The surface this binder covers is a ridge of helix and neighbouring loop, with one exposed tyrosine near its centre, lysines to either side, and a proline-containing loop at one end. It belongs to a LysM peptidoglycan-binding domain-containing protein from Bacteroidota; LysM domains are widely known for binding peptidoglycan. The binder is a minibinder of 63 residues. No binding has been measured here: every structure and every effect described is computed.

Target sequence: MRPLLPLFALCLFIGSAFSQTTPKGTPPPPPPPLLTSKDSLLLVVANGKKFVQHPVKAKQTLYSISKYYSLSMEELYEYNPSLRTDPTLRAGMRLKIPIPNLAIKRYKNKKFVVSKNTPIYYVVQEGDNLYQICKRHFDMPVDSIAKRNNLKNSNIRPGQILLVAWMGTEGVLPEWRPTRQFTASDALKAKYEEAKAKRREVDSQGVCFWQKDSKEKGDLYALHREAAIGTPICVTNPMGGRSVYAKVIGRIPEGYERNVEVVLSPEAARNIGARDPKFFVKVKFLK

Starting binder sequence: SAQEFLVELEEIIMATKDPKKRRKLIKLYFEALRIFHENYGNPDLDEEKVERKYARKIARVLA

A model of the two together, with the target as the first chain:
Amino acid sequence: MRPLLPLFALCLFIGSAFSQTTPKGTPPPPPPPLLTSKDSLLLVVANGKKFVQHPVKAKQTLYSISKYYSLSMEELYEYNPSLRTDPTLRAGMRLKIPIPNLAIKRYKNKKFVVSKNTPIYYVVQEGDNLYQICKRHFDMPVDSIAKRNNLKNSNIRPGQILLVAWMGTEGVLPEWRPTRQFTASDALKAKYEEAKAKRREVDSQGVCFWQKDSKEKGDLYALHREAAIGTPICVTNPMGGRSVYAKVIGRIPEGYERNVEVVLSPEAARNIGARDPKFFVKVKFLK
Amino acid sequence: SAQEFLVELEEIIMATKDPKKRRKLIKLYFEALRIFHENYGNPDLDEEKVERKYARKIARVLA
């Protein structure tokens, strides 16, 4: 009795017959939120990092959860190691999810809407006091959390649940994830350092250009006048000292001004804090 | 959609009792998941073509 599902697997093809309802070139709609304002996120702090316990619901997958939190699959597996061998999720499971500080809304602003925000609760641990929680973990005035929780004095106990913040129901935006950007740049840095043993490092500087309005995702690439195609270069924004490694994929076209030193992918430019379509950079590359 | 496909494949995996078939289905799940995740938001990926390819592979495992 087999049931079970050979016919169910074949039903997957029926859905494909309606592909005409999704026009080409139209961006896909954002996925529906995985959490609502009726959910609660329990937060812990470990080694200076913030983690929430994501409550798995029916029809959620590693795919939808990784998109919602802007995580790589490897990051999900790192904090949830059983998923490396069995990817199936059941409702009621709790997944440990690293949350960047940028996704944690500590205050209600003028446009705050209750229905668009999921509350975040801190679980008081042994040795905690309000000053440590407020200042060390959230950089907030003590009175803010005390008022928020209707505390009449500063007494808190281990296991006590304190409302500390909110996360938007949109989840975590990719640009809030410095770890993802950092990991891609670190791989290119490793290639750069390996090649440096056999080549001369050259310092250069000039204008960086990038397509500020581009919605292109993820990749760290560059156009450069001299660096060998296929090799990484290091680009530094001196306004803040941030650096990124990017792979050279071509030459700068002749239509660019002579003072343009590098053309960066949008992700690479954002990695080093670019705001304007043109800005000054320092470049290191290998000859 | 990629999400609906993965939901359905998880249901098939959970319903499959033969451990050898189950391991093969899990391998196909990880392959499809990697493709969809690496290509999230990529307009050049034909998600329906990937789904059809993997549906055929799933059918062969269950045969």

The binder lays two helices on this surface. From helix 1, A2 and L6 rest on the target's Y63, the side chain of Q3 hydrogen-bonds to T61 and to the backbone of K59, and E11 forms a salt bridge with K59. Further along, E10, I13 and M14 meet T88. From helix 2, I26, Y29 and F30 cover P87, L33 and F36 reach Y63, and H37 sits near S66, L71, S72 and M73. Y40, in the loop that follows, lies against K67. In each variant below, one binder residue changes in the parent sequence, meaning the best design so far.

## Variant 1: R22→L

R22 is on binder helix 2, where it only grazes the target's D86. The replacement swaps a long, positively charged side chain for a shorter, greasy one. Computed binding goes down by a large margin, and the parent sequence is kept. The model no longer places the binder with confidence, so there are no new contacts to read. A likely reason is the loss of a positive charge beside an acidic residue.

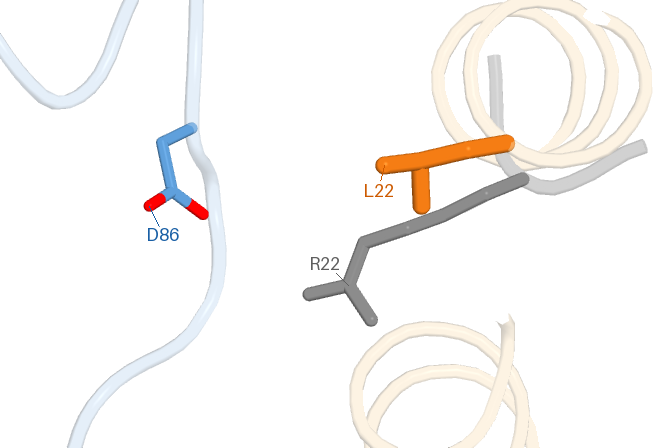
R22→L in close-up, with the old side chain in gray, the new one in orange and the target's D86 in blue. Throughout, dashed lines are the polar contacts of just the one model drawn; some don't hold up in repeat predictions, and the text doesn't count them.

## Variant 2: E48→N

E48 is on binder helix 3, at the edge of the complex, and hydrogen-bonds to the target's S19. The replacement is still polar but shorter and uncharged. Computed binding stays level, and the parent sequence does not change. N48 makes no lasting contact with the target, which suggests that the bond to S19 contributes little in the prediction.

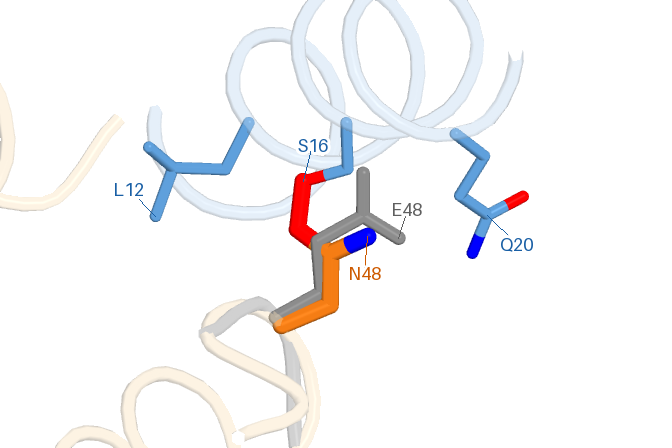
E48→N, with the old binder laid onto the new pose and the target's L12, S16 and Q20 drawn.

## Variant 3: L6→F

L6 is on binder helix 1 and rests against the target's Y63. The replacement trades a branched aliphatic side chain for a larger, aromatic one. This variant comes out ahead in the prediction and becomes the new parent sequence. The pose shifts, and F6 now touches T61 as well as Y63. The broader ring probably covers more of the tyrosine and its surroundings.

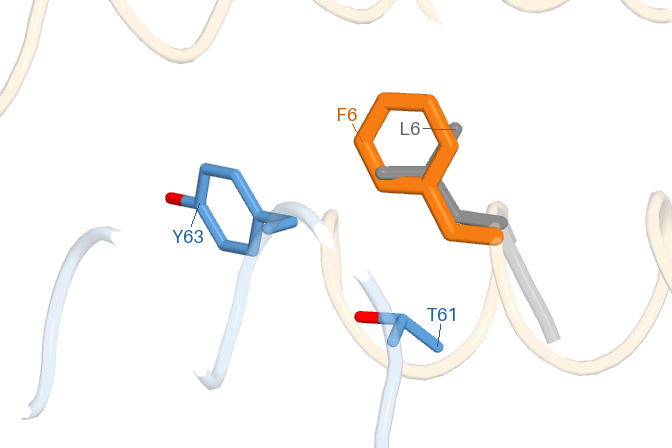
L6→F in close-up, with the target's T61 and Y63.

## Variant 4: A2→Y

A2, near the start of binder helix 1, also lies against Y63. The replacement puts a large aromatic side chain where there was only a methyl group. Computed binding falls a long way, so the parent sequence keeps A2. The model finds no binding pose it can trust. Bulk is the simplest suspect: there may be no room for a tyrosine here.

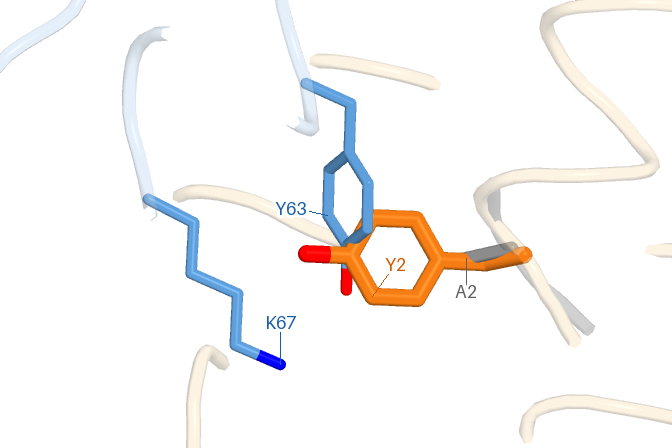
A2→Y, with the variant laid onto the earlier design's pose and the target's Y63 and K67 drawn.

## Variant 5: F6→M

Position 6 changes again, this time from the F6 of the current parent, which touches T61 and Y63. Methionine is also hydrophobic, but flexible and without a ring. The variant lands far behind in the prediction, and F6 stays. The pose shifts, and M6 has only slight contact with the same two residues. The missing aromatic ring is the likely cause.

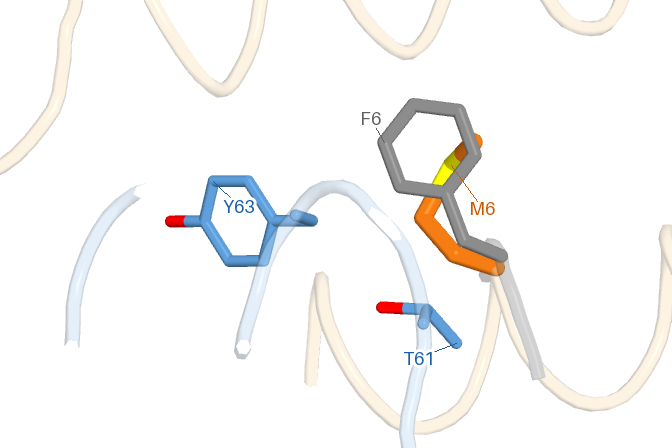
F6→M in close-up, with the target's T61 and Y63.

## Variant 6: Y29→F

Y29, on binder helix 2, lies against the target's P87. The replacement removes one hydroxyl group and leaves the ring. Computed binding goes down, plainly though not drastically, and Y29 remains in the parent sequence. F29 still covers P87, so the listed contacts do not explain the drop. All that can be said is that the hydroxyl seems to matter in the model.

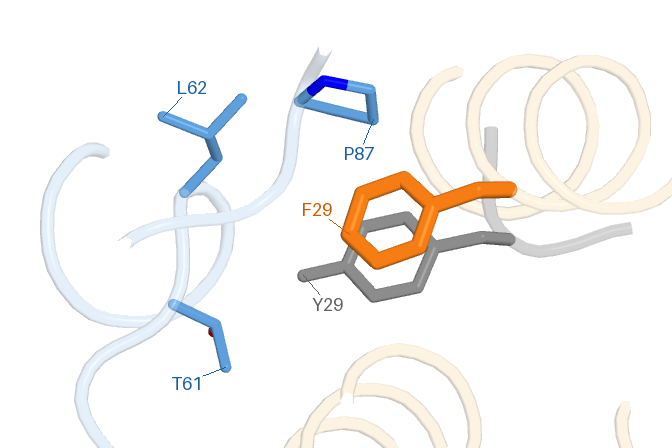
Y29→F in close-up, with the target's T61, L62 and P87.

## Variant 7: F5→N

F5, on binder helix 1, has no lasting contact with the target. The replacement turns a large hydrophobic side chain into a small polar one. In the prediction the variant comes out far behind, and the parent sequence is retained. N5 does gain a contact, with the target's F8, but it evidently does not compensate. A polar group may simply suit this position poorly.

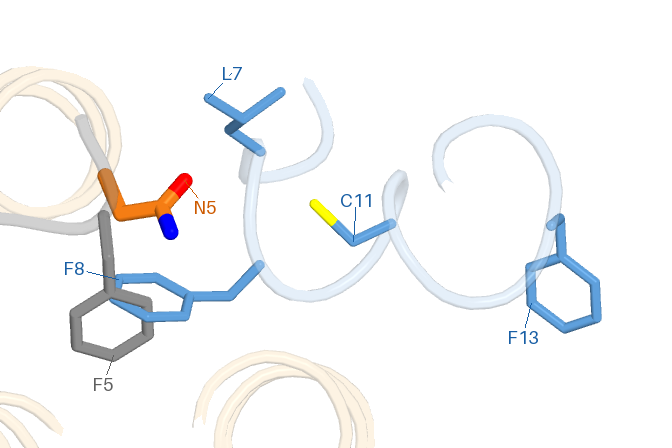
F5→N in close-up, with the target's L7, F8, C11 and F13.

## Variant 8: E8→M

E8, on binder helix 1, touches the target's F13. The replacement gives up a negative charge for a hydrophobic side chain of similar length. There is no real change in computed binding, and the parent sequence carries on with E8. M8 keeps F13 and adds L10. More hydrophobic contact would be expected to help, but here it brings no predicted gain.

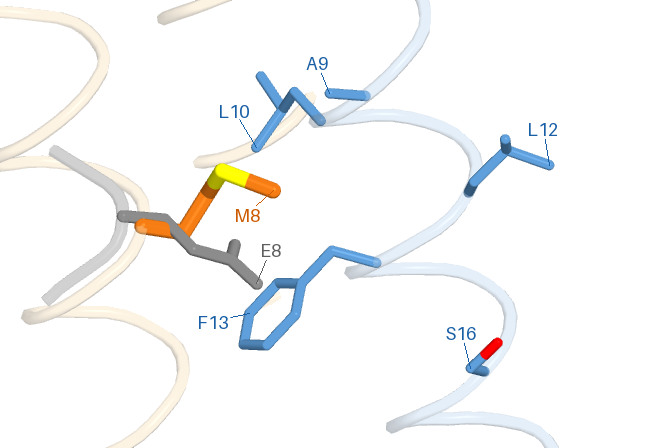
E8→M in close-up, with the target's A9, L10, L12, F13 and S16.

## Variant 9: E4→D

E4, on binder helix 1, has only a marginal contact with the target's Q20. The replacement keeps the negative charge on a side chain one carbon shorter. Computed binding holds steady, and E4 stays in the parent sequence. D4 no longer has a lasting contact with the target. Since so little was there to lose, the flat result is unsurprising.

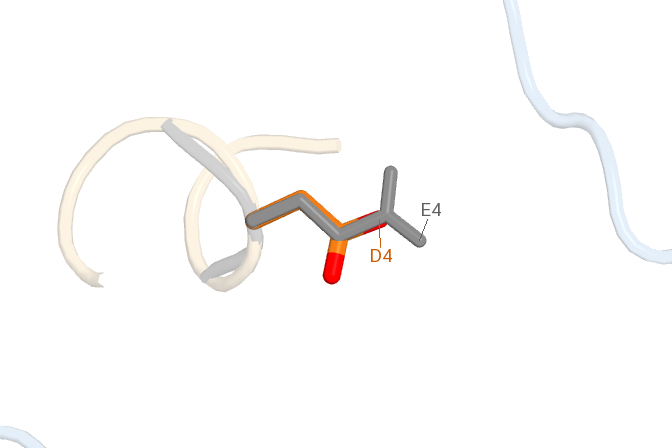
E4→D, with the old binder laid onto the new pose and no target residue close enough to be drawn.

## Variant 10: Y40→K

Y40, in the loop after binder helix 2, lies against the target's K67. The replacement exchanges an aromatic ring for a positively charged chain. Computed binding drops steeply, and the parent sequence keeps its tyrosine. The model cannot settle on a pose. Putting a lysine next to the target's own lysine probably sets two like charges against each other.

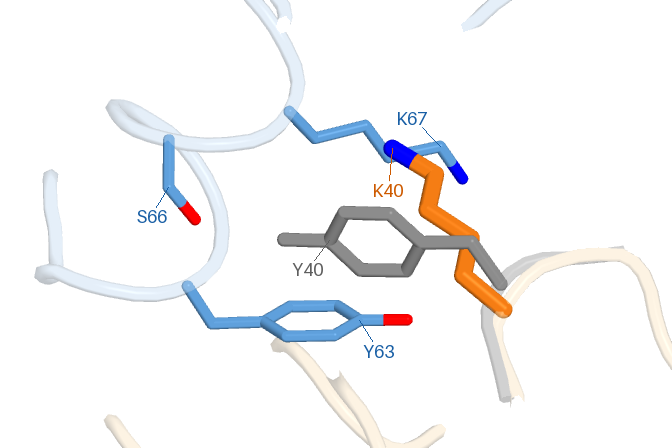
Y40→K, with the variant laid onto the earlier design's pose and the target's Y63, S66 and K67 drawn.

## Variant 11: H37→D

H37, near the end of binder helix 2, hydrogen-bonds through its side chain to the backbone of the target's L71 and touches S72 and M73. The replacement is smaller and negatively charged. Computed binding goes up, and D37 enters the parent sequence. The pose shifts; the contacts with L71 and S72 disappear, M73 is kept, and D37 forms a salt bridge with K67. That pairing of opposite charges is the likely source of the gain.

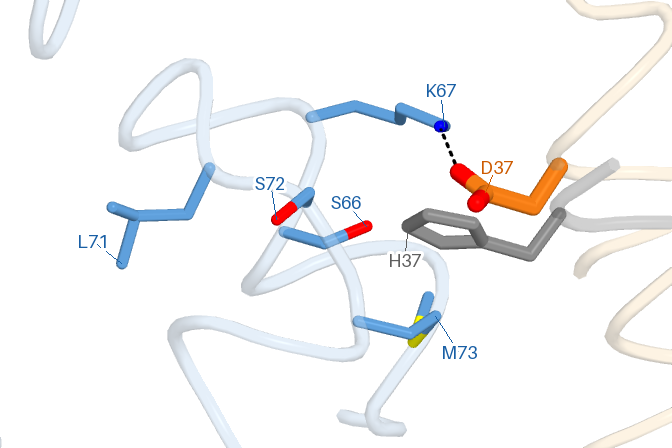
H37→D in close-up, with the target's S66, K67, L71, S72 and M73.

## Variant 12: F5→Y

Position 5 returns, still a phenylalanine without lasting target contact. The replacement keeps the ring and adds a hydroxyl. The variant comes out behind in the prediction, by a clear but not large margin, and F5 is kept. Y5 makes no lasting contact either, so the interface offers no explanation. As with asparagine, the added polarity may be what this position tolerates badly.

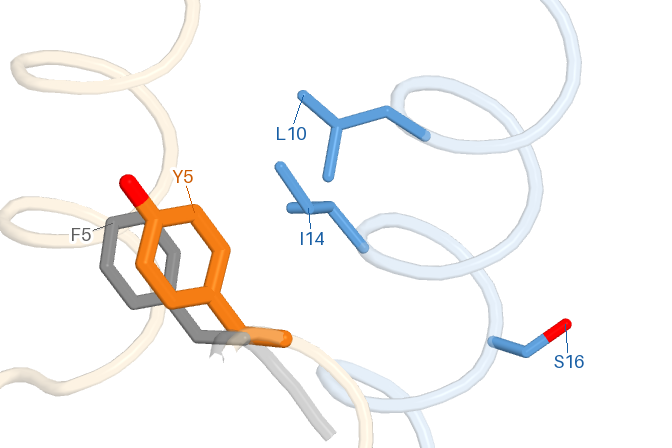
F5→Y in close-up, with the target's L10, I14 and S16.

## Variant 13: E10→N

E10, on binder helix 1, touches the target's T88, and its side chain hydrogen-bonds to the backbone of L89. The replacement is similar in shape but carries no charge. It comes out ahead in the prediction, and N10 joins the parent sequence. N10 makes the same contacts as before, so they do not account for the gain. The pose shifts, however, and R22 now forms a salt bridge with D86, which may contribute.

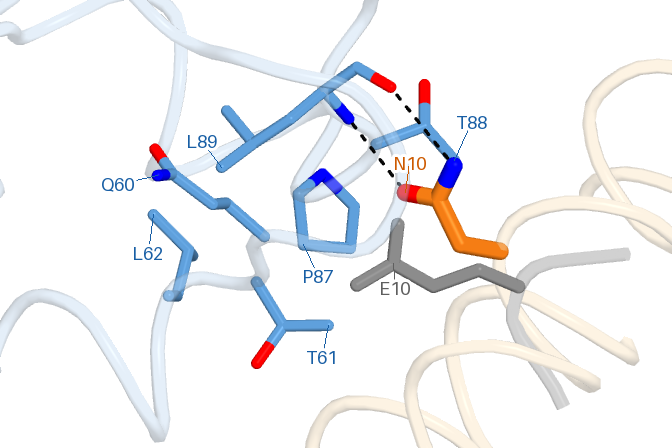
E10→N in close-up, with the target's Q60, T61, L62, P87, T88 and L89.

## Variant 14: E48→I

Position 48, on binder helix 3, is tried again; in the current parent, E48 has no lasting contact with the target. The replacement is hydrophobic and uncharged. Computed binding is essentially unchanged, and E48 stays. The pose shifts and I48 settles against S19. A small, polar serine probably offers a hydrophobic side chain little to gain.

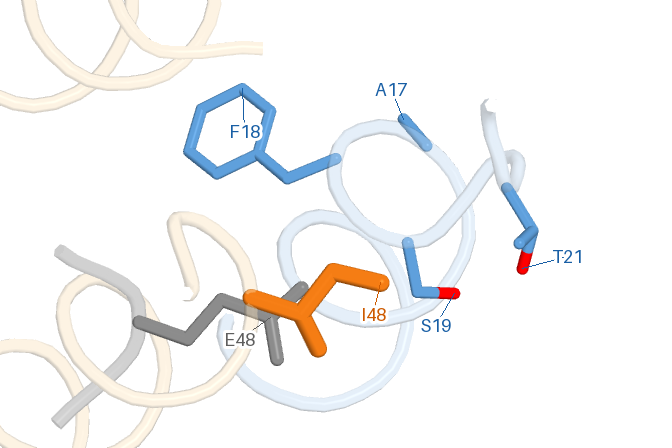
E48→I in close-up, with the target's A17, F18, S19 and T21.

## Variant 15: F36→I

F36, on binder helix 2, lies against the target's Y63. The replacement is hydrophobic too, but smaller and not aromatic. Computed binding goes down sharply, and the parent sequence keeps F36. I36 still reaches Y63, yet the pose shifts and Q3 loses its contacts with K59 and T61. Without the ring, the hold on Y63 is probably too weak to keep the helices in place.

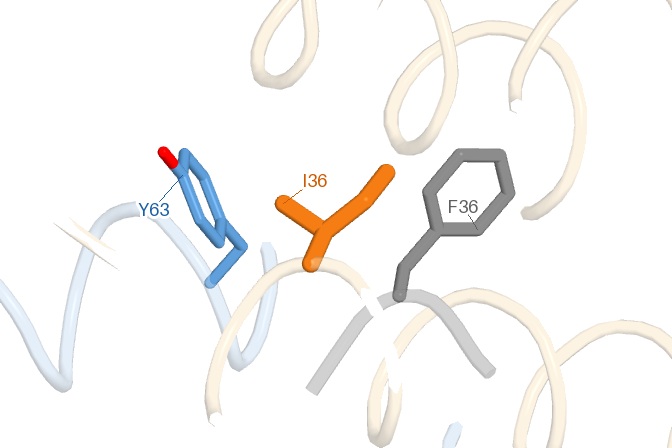
F36→I in close-up, with the target's Y63.

## Variant 16: L33→Y

L33, on binder helix 2, touches the target's L62, Y63 and M73. The replacement is larger, aromatic and able to hydrogen-bond. The variant falls far behind in the prediction, and L33 stays. Y33 keeps all three contacts and adds a hydrogen bond to S66, but Q3 loses K59 and T61 and turns to Y63 instead. The extra bulk may be what disturbs the neighbouring helix.

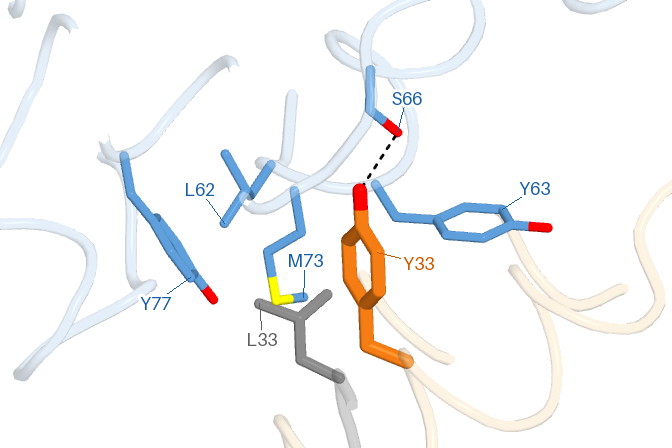
L33→Y in close-up, with the target's L62, Y63, S66, M73 and Y77.

## What this surface wants from a binder

The best design overall is the parent sequence after the replacements L6→F, H37→D and E10→N, and its computed binding is far ahead of the starting design's.

Final binder sequence: SAQEFFVELNEIIMATKDPKKRRKLIKLYFEALRIFDENYGNPDLDEEKVERKYARKIARVLA

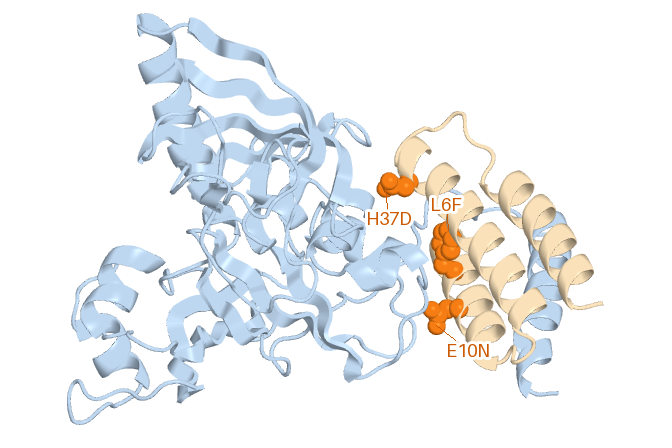
The whole final complex, with the target in pale blue, the binder in pale orange and the side chains that differ from the start shown as orange spheres.

The predictions favor building around the target's Y63. Positions 6 and 36 want phenylalanine: leucine and methionine do less well at 6, and isoleucine does much less well at 36. Between them, position 33 favors leucine over the bulkier tyrosine, and position 2 favors alanine over tyrosine. Contact with Y63 is therefore not enough; size has to match the spot.

Charge should complement the target. An acid at 37 suits K67, whereas a lysine at 40, beside that same residue, is to be avoided in favor of tyrosine. Arginine at 22 suits D86, and leucine there does badly. Asparagine is preferred over glutamate at 10, for reasons the contacts leave open.

Two preferences rest on less. Tyrosine at 29 is favored over phenylalanine although both cover P87, and phenylalanine at 5 is favored over both polar alternatives despite having no lasting target contact. Positions 4, 8 and 48 appear tolerant of the changes tried, so they are poor places to look for large predicted gains.